# Reshaping a nanobody against a Triticinae dirigent protein

The surface that this nanobody covered on its target, a dirigent protein from Triticinae, combined strands bearing hydrophobic side chains with loops that mixed proline, polar and charged residues.

Target sequence: MTSSWMLLSLVFLLATSSARAGGFKHIHLYMHETFTGPNATLFSVVPPLHRGDNARFGMVGVLDDELRDGPGPRNSSLVGRFQSLFAFAGLVTPPGMQTATSLVFTAGQNAGSTLVMVGSIVSSEGPYETALVGGTGAFRMARGYCVLKAVWSPTPESTVYEVNLLLKLGGNLLAKMDAWKRTYAL

Starting nanobody: QVQLVESGGGLVQAGGSLRLSCAASGFTISDYIMGWYRQAPGKQRELVAAINGLGATSYGDSVKGRFTISRGNAKNTVYLQMNSLSVEDTAVYYCARVQSFGGSYTDVNSIDYWGQGTQVTVSS

This is the structural model for those sequences.
């Protein structure tokens, strides 16, 4: 019987072994968030509407979290920034944070490149999936998904999230389209 | 609706121990920072301890090493174990939920819900 861990490990192996047609690339990062307090990296900029069943409905905010190569703040390196506009758009519990997010790479081989994801991030406790819908620079035409999971907290106001990005780059998509075109050329 | 109900307060001699409980309803405690605060007569309400959904804790300086905050997710309850109590610990103890964004658990104005409080009295 396959567990979700075994399936993720298999997908990871395939992504790291291929940047060609049909392959996935896997990027493993940690997002460091301080969601309240004097050092907060997350802020509400539009207050909630205080609608009946969901007290947070209509709140809009921004966040700007460090992306690092490890879960520890002192023994990991900065890789980039996780920058998001978010809104609580659900009238009923559990409402998701609808997000529009740029992963901005500031160090390493992908420095200057971005990935874009759109989707809902709910609750800090489970793995959550959002769509990778494109990117810039090294990630031009990228498609895939992000799995986000809270893994520990250095302080009560902080959370470190494990970030797993599984993506196909534009070259893989173009190669599949070229193979399809060759198959049906008359 | 959100409710926080404290229990376990009472009269105790100096050097003794008490365990406070805060039963929460209307929300899941692991989605928030939860805290214990106290107010002695004639003083401002102050932080005693805070805990988040992943179990990270913080303590006020006067209680560090003597008090322990914990939670029971199955019962949706926050606890405060108070050991080595002294007369200076005499206060009303409040359970609290910290607002999700834009506030601090060290700032009482960042609390969006308070319990009604439970009295702790330490006699010499």
């Amino acid at each position: 019987m396959t567990s979700s861990w075994m399936l993720l490990s298999l997908v990871f192996l395939l992504a790291t072994s291929s940047a060609r047609a049909g392959g996935f690339k896997h990027i493993h990062l940690y997002m460091h968030e301080t969601f309240t307090g004097p050092n907060a990296t997350l802020f509400s900029v539009v207050p909630p509407l205080h609608r009946g069943d969901n007290a947070r409905f209509g709140m809009v905010g921004v966040l700007d979290d460090e992306l690092r190569d490890g879960p520890g703040p002192r023994n990991s390196s900065l890789v980039g920034r996780f920058q998001s506009l978010f809104a609580f758009a659900g009238l009923v519990t559990p409402p998701g944070m609808q997000t529009a997010t740029s992963l901005v790479f500031t160090a390493g081989q992908n420095a200057g490149s971005t990935l874009v994801m759109v989707g809902s991030i709910v609750s800090s406790e489970g793995p959550y999936e959002t769509a990778l819908v494109g990117g810039t620079g090294a990630f031009r035409m990228a498609r895939g998904y992000c799995v986000l999971k809270a893994v520990w907290s250095p302080t009560p106001e902080s959370t470190v999230y494990e970030v797993n990005l599984l993506l196909k780059l534009g070259g893989n998509l173009l190669a599949k389209m070229d193979a399809w075109k060759r198959t049906y050329a008359l | 609706q959100v409710q926080l109900v404290e229990s376990g307060g009472g009269l105790v001699q100096a050097g003794g121990s008490l365990r406070l409980s805060c039963a929460a309803s209307g929300f899941t405690i692991s989605d928030y920072i939860m805290g214990w605060y106290r107010q002695a007569p004639g003083k401002q309400r102050e932080l005693v301890a805070a805990i988040n959904g992943l179990g990270a804790t913080s303590y006020g300086d006067s209680v560090k090493g003597r008090f322990t905050i914990s939670r029971g997710n199955a019962k949706n309850t926050v606890y405060l174990q108070m050991n080595s109590l002294s007369v200076e610990d005499t206060a009303v103890y409040y359970c609290a939920r910290v607002q999700s964004f834009g506030g601090s658990y060290t700032d009482v104005n960042s609390i969006d819900y308070w319990g009604q409080g439970t009295q702790v009295t330490v006699s010499s």

All structures and changes in binding described here came from computation, and none was measured. Residues are numbered sequentially along each chain, not by an antibody scheme. Every mutation was made in the binder, and each trial was compared with the running best, initially the starting nanobody.

## Trial 1: serine in place of Asp31, lysine in place of Ser104

With Ser31 and Lys104, predicted affinity was lower. Asp31 in CDR1 had only grazed target Ser123, while Ser104 in CDR3 had brushed target Thr36, Gly37 and Pro38. The variant could not be placed reliably on the target, so the cause remained unclear.

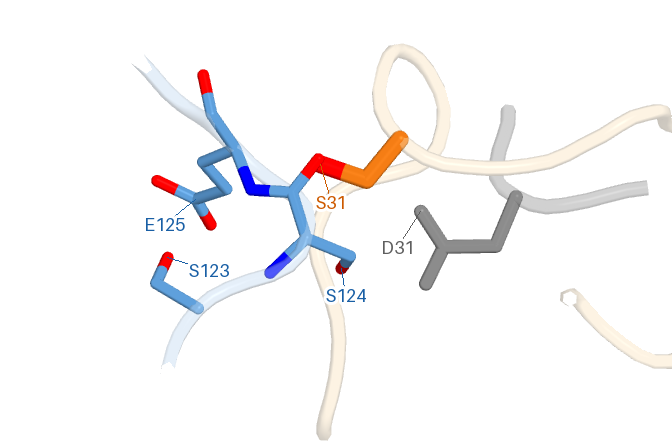
Serine (orange, new) in place of Asp31 (gray, old), with target Ser123, Ser124 and Glu125 (blue). The close-ups each come from a single predicted structure, whose polar contacts are dashed; only those that persist from model to model count as bonds in the text.

## Trial 2: tryptophan in place of Ser58, phenylalanine in place of Tyr105

Trp58 and Phe105 together were predicted to weaken binding. Ser58 in CDR2 and Tyr105 in CDR3 had both rested against target Pro156, the tyrosine also meeting target Glu157. Tryptophan may have been too bulky there, but no dependable model of the complex emerged to check this.

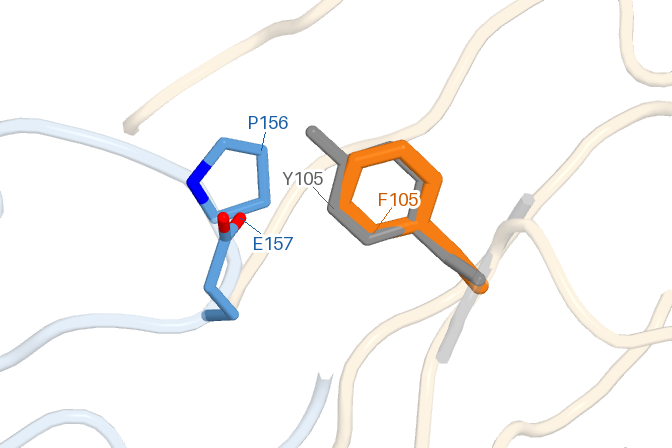
Phenylalanine in place of Tyr105, overlaid on the earlier pose beside target Pro156 and Glu157.

## Trial 3: histidine in place of Asn52, phenylalanine in place of Gly102

Introducing His52 and Phe102 was predicted to be very harmful. Asn52 in CDR2 had hydrogen-bonded to target Ser153 and the backbone of target Thr155 and Pro156, whereas Gly102 in CDR3 had merely skimmed target Phe35 and Thr36. Histidine plausibly could not reproduce the amide's bonds, although the variant's placement was uncertain and phenylalanine could also have been responsible.

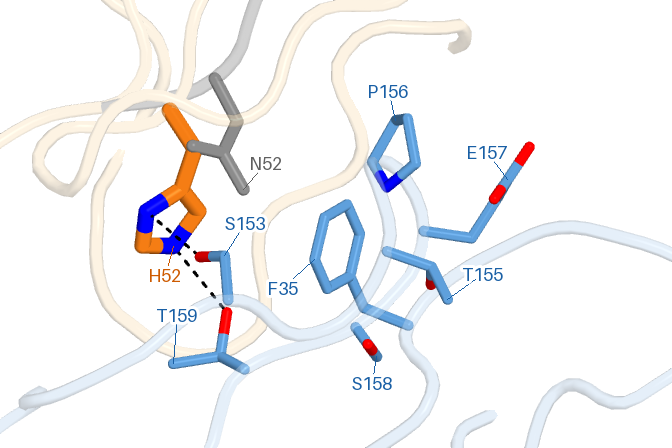
Histidine in place of Asn52, near target Ser153, Thr155 and Pro156.

## Trial 4: aspartate in place of Gln99, tyrosine in place of Phe101

Asp99 and Tyr101, both in CDR3, were predicted to strengthen binding, and the variant became the running best. Gln99 had hardly reached target Thr36, but the negatively charged aspartate formed a salt bridge with target Arg56.

Phe101 had lain against target Leu42, Ser44 and Met59. Tyrosine met target Leu42, Arg56, Met59, Phe86 and Phe88, a largely hydrophobic patch suited to an aromatic ring. Elsewhere, binder Ser104 gained a hydrogen bond to target Glu157, and binder Gly103 lost its backbone bond to target Gly37. This trial alone could not divide the credit between the mutations.

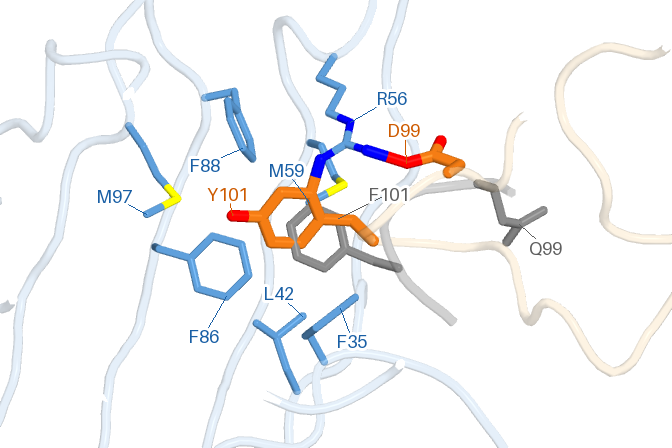
Tyrosine in place of Phe101 and aspartate in place of Gln99, with target Leu42, Arg56, Met59, Phe86 and Phe88.

## Trial 5: threonine in place of Asp99

Predicted affinity was much lower with Thr99. The salt bridge to target Arg56 gave way to a hydrogen bond, and among other rearrangements binder Asn52 lost its bond to the backbone of target Thr155. Because this mutation came alone, it suggested that a neutral hydroxyl was a poor substitute for a negative charge opposite the arginine.

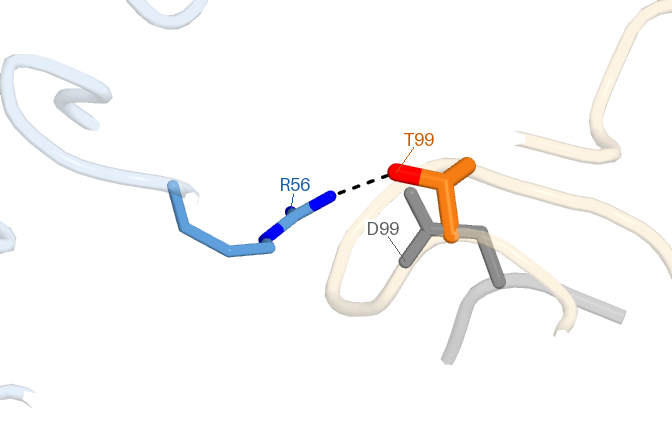
Threonine in place of Asp99, beside target Arg56.

## Trial 6: asparagine in place of Asp99, proline in place of Ser100, aspartate in place of Asn109

The combination of Asn99, Pro100 and Asp109 in CDR3 was predicted to be harmful. Asparagine gave up the salt bridge to target Arg56, and proline lost the serine's contact with target Phe35. Position 109 had no lasting contact in either form. Binder Tyr101 also traded target Leu42 and Phe86 for Pro48. The missing charge at position 99 probably contributed, though its share was not isolated.

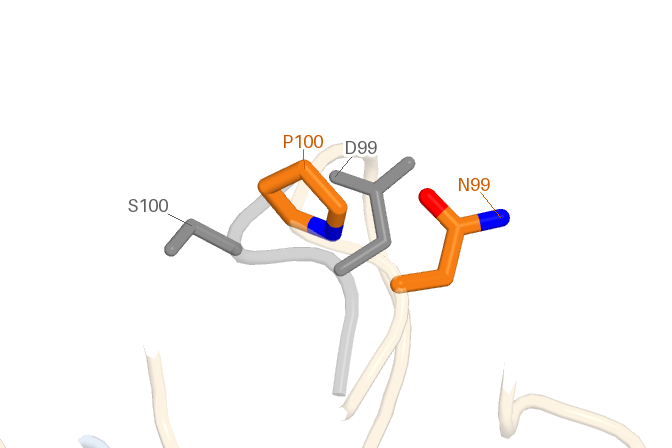
Proline in place of Ser100 and asparagine in place of Asp99, with the old binder overlaid on the new pose and no target residue near enough to draw.

## Trial 7: leucine in place of Ile33

Leu33 in CDR1 lowered predicted affinity. Isoleucine had touched target Phe35, Pro156 and Glu157, while leucine reached only the proline. Hydrogen bonds gained and lost in CDR3 did not make up the difference. Since these side chains are isomers, the position of the branch appeared to matter to the fit.

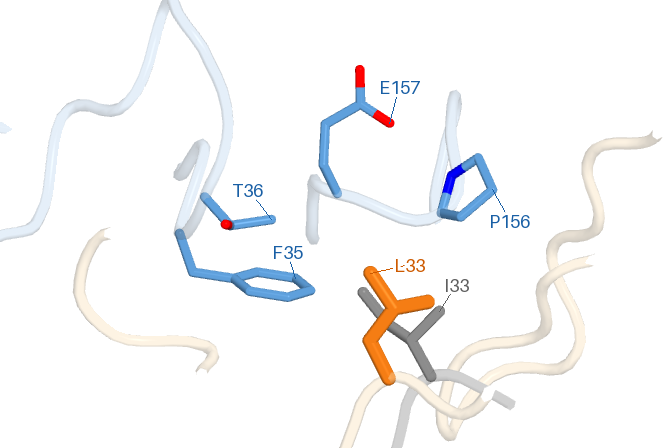
Leucine in place of Ile33, with target Phe35, Thr36, Pro156 and Glu157.

## Trial 8: asparagine in place of Ala56

Asn56 was predicted to weaken binding greatly. The small CDR2 alanine had nestled against target Ser153, Thr155 and Pro156. Asparagine made hydrogen bonds to the backbone of target Ser153 and Pro154, but the binder shifted on the target. Making room for the larger side chain probably cost more than the new bonds returned.

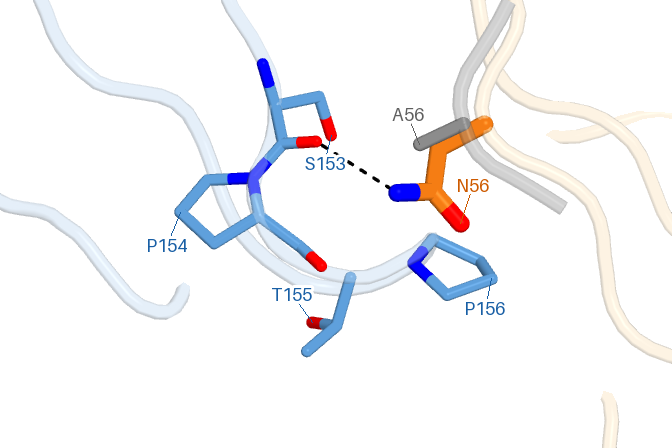
Asparagine in place of Ala56, beside the target loop from Ser153 to Pro156.

## Trial 9: phenylalanine in place of Ile29, alanine in place of Thr57, arginine in place of Thr106

Together, Phe29, Ala57 and Arg106 were predicted to be helpful, and all were carried forward. Position 29 in CDR1 had no persistent target contact before or after, and position 57 in CDR2 stayed at the fringe of target Pro156. In CDR3, arginine turned a faint contact with target Glu157 into a salt bridge.

That charge pairing was a plausible cause, but no variant tested it alone, and other contacts moved too. For example, binder Tyr101 gained packing against target Phe35, while binder Ile33 lost touch with target Phe35 and Glu157.

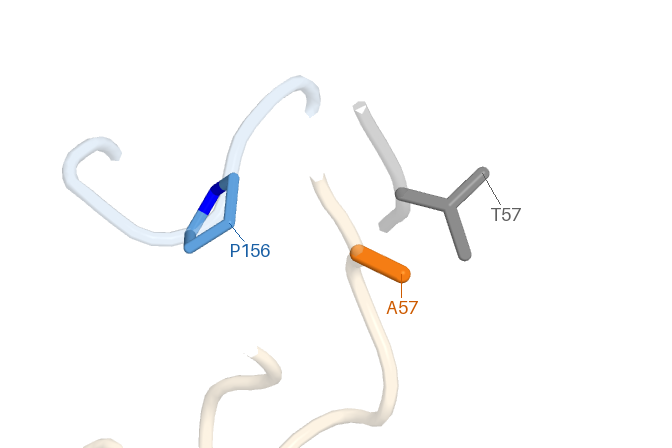
Alanine in place of Thr57, near target Pro156.

## Trial 10: isoleucine in place of Gly102

With Ile102, predicted affinity was higher, making this the running best. Glycine had held no stable contact, whereas isoleucine lay against target Ala55 and Arg56. The added side chain likely buried nonpolar surface on the alanine and the arginine's hydrocarbon stem.

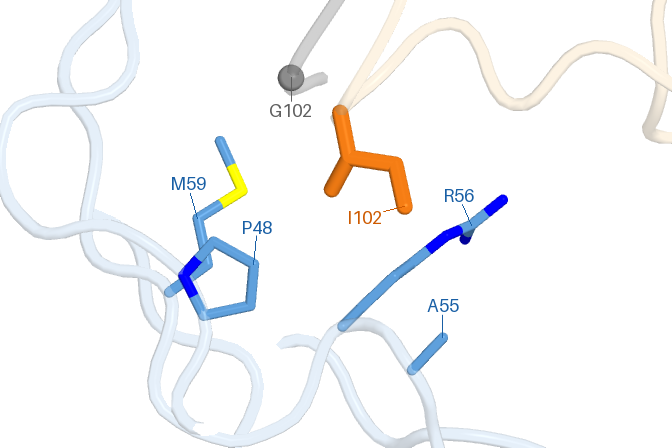
Isoleucine in place of Gly102, with target Pro48, Ala55, Arg56 and Met59.

## Trial 11: threonine in place of Ile102

Thr102 was predicted to be harmless but no improvement, so isoleucine stayed. Threonine leaned on target Pro48 instead of Ala55 and Arg56, and binder Asp31 picked up target Ser124. The new contacts may have roughly balanced those lost.

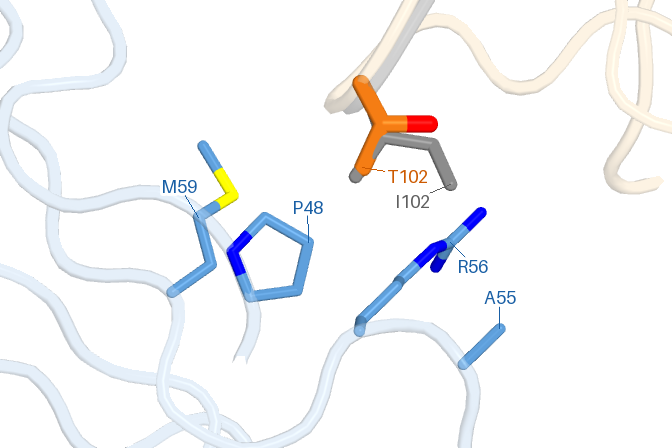
Threonine in place of Ile102, with target Pro48, Ala55, Arg56 and Met59.

## Trial 12: aspartate in place of Ser30, leucine in place of Ala56

Predicted affinity fell sharply with Asp30 and Leu56. Ser30 in CDR1 had lightly touched target Glu125, and aspartate, carrying the same charge as glutamate, lost that contact. Leucine kept the alanine's partners and added target Pro154, but binder Leu54 came away from target Ala150, and binder Tyr105 lost a hydrogen bond to target Glu157. Crowding at position 56 would agree with trial 8, although repulsion at position 30 could have contributed.

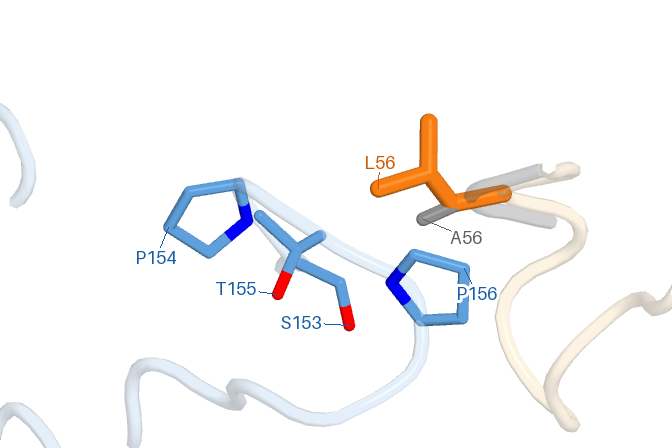
Leucine in place of Ala56, beside the target loop from Ser153 to Pro156.

## Trial 13: methionine in place of Ile33, alanine in place of Ser58, lysine in place of Ser104

Met33, Ala58 and Lys104 were jointly predicted to weaken binding. Methionine preserved the contact with target Pro156, but alanine met that proline more loosely than serine had, and lysine retained little of the packing against target Thr36. These small losses may have added up, and no single mutation could be blamed.

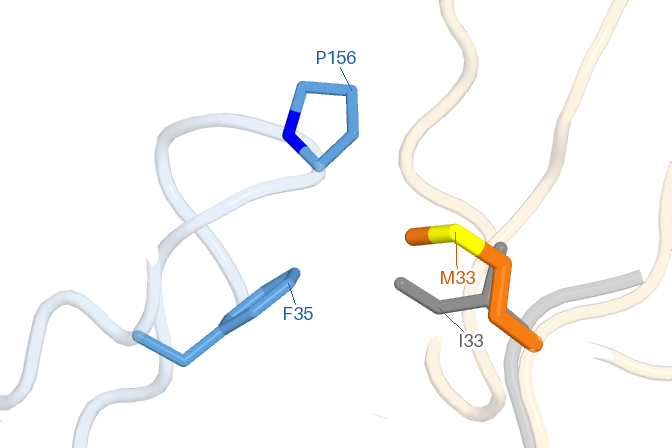
Methionine in place of Ile33, with target Phe35 and Pro156.

## Trial 14: methionine in place of Ser100

Met100 left predicted affinity about the same and was not kept. Serine and methionine both rested against target Phe35, so the longer, more hydrophobic side chain apparently fitted without adding anything useful.

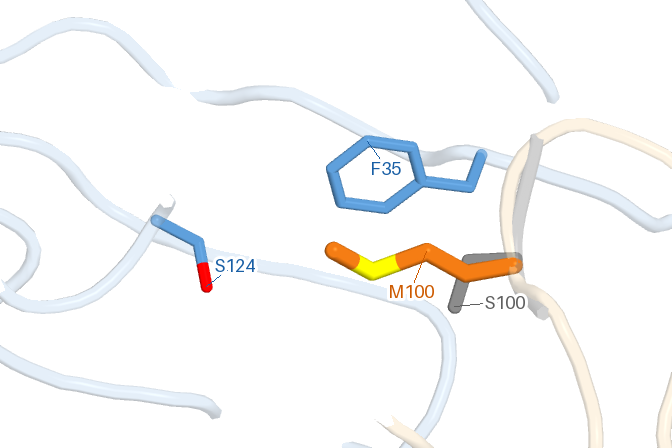
Methionine in place of Ser100, near target Phe35 and Ser124.

## Trial 15: serine in place of Asp99, glutamine in place of Ser100

Pairing Ser99 with Gln100 was predicted to be severely harmful. Serine lost both the salt bridge and the packing against target Arg56. Glutamine left target Phe35 and only grazed the arginine, while binder Tyr101 lost target Phe86. As in trials 5 and 6, removing the aspartate accompanied a worse prediction, which pointed again to its charge.

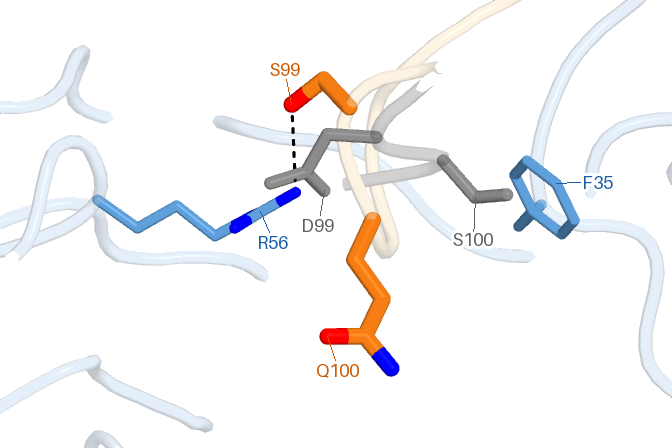
Glutamine in place of Ser100 and serine in place of Asp99, with target Phe35 and Arg56.

## Trial 16: arginine in place of Gly53, leucine in place of Ser100

Arg53 and Leu100 were predicted to be harmless overall, and the running best stood. Gly53 in CDR2 had brushed target Glu125, whereas arginine hydrogen-bonded to target Tyr128. Leucine maintained the contact with target Phe35. The new bond brought no evident gain, perhaps because restraining a flexible side chain has its own cost.

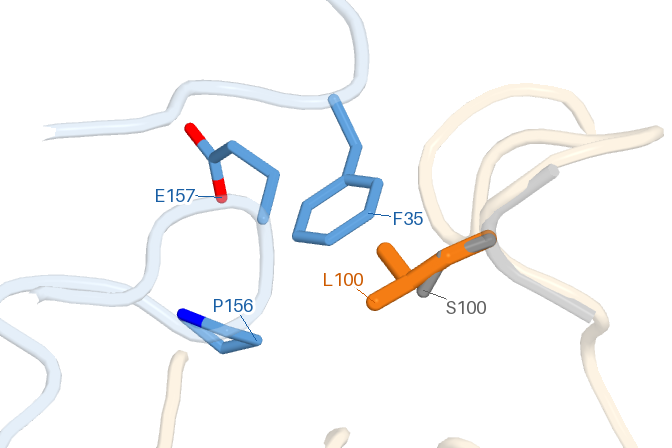
Leucine in place of Ser100, with target Phe35, Pro156 and Glu157.

## Trial 17: tyrosine in place of Ser30, leucine in place of Tyr105

With Tyr30 and Leu105, predicted affinity was essentially unchanged, and neither was adopted. Tyrosine met target Glu125 more fully than serine had. Leucine still covered target Pro156 and Glu157, with its backbone now supplying the hydrogen bond to the glutamate. An aromatic ring at position 105 therefore seemed dispensable, at least in this pairing.

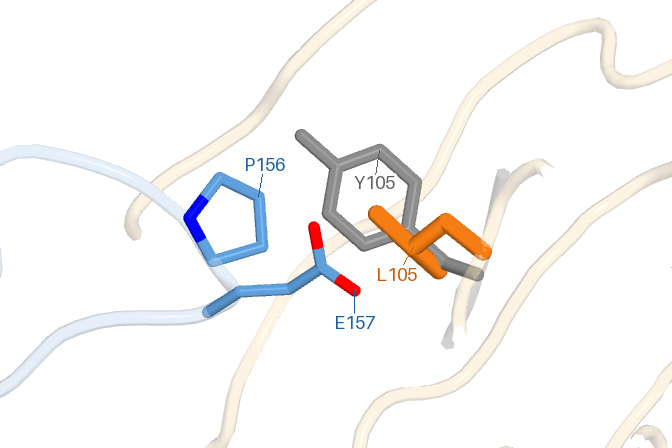
Leucine in place of Tyr105, beside target Pro156 and Glu157.

## The resulting design

The best design overall came from trial 10. It carried phenylalanine in place of Ile29, alanine in place of Thr57, aspartate in place of Gln99, tyrosine in place of Phe101, isoleucine in place of Gly102 and arginine in place of Thr106. Its predicted affinity was far higher than the starting nanobody's, and its interface was modelled with confidence.

Final sequence: QVQLVESGGGLVQAGGSLRLSCAASGFTFSDYIMGWYRQAPGKQRELVAAINGLGAASYGDSVKGRFTISRGNAKNTVYLQMNSLSVEDTAVYYCARVDSYIGSYRDVNSIDYWGQGTQVTVSS

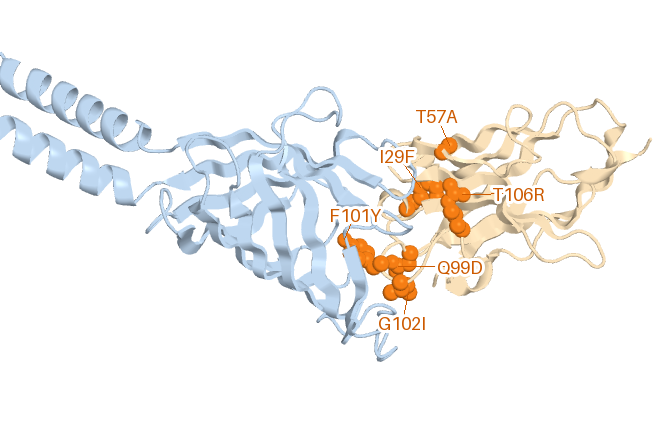
The whole final complex, with the target pale blue, the binder pale orange and side chains that differ from the start as orange spheres.

## What this target wanted from a binder

In CDR3, the predictions favored a negative charge at position 99, facing target Arg56. They also favored an aromatic residue at 101, where tyrosine lay among target Phe35, Leu42, Met59, Phe86, Phe88 and Met97, although it was never tested alone. Isoleucine or threonine served at 102, and position 100 tolerated serine, methionine or leucine against target Phe35. Binder Arg106 arrived in a helpful group, but its salt bridge was not among the final model's main contacts.

Along the target loop from Ser153 to Glu157, the predictions favored keeping the binder's close fit: isoleucine at 33, a hydrogen-bonding asparagine at 52, a small alanine at 56, serine at 58, and tyrosine or possibly leucine at 105. Binder Leu54 covered target Ala150 and Trp152 but was never varied.

The clearest things to avoid were removing the charge at binder position 99 and enlarging the side chain at 56. At both positions, predicted affinity fell steeply even when the replacement made hydrogen bonds of its own.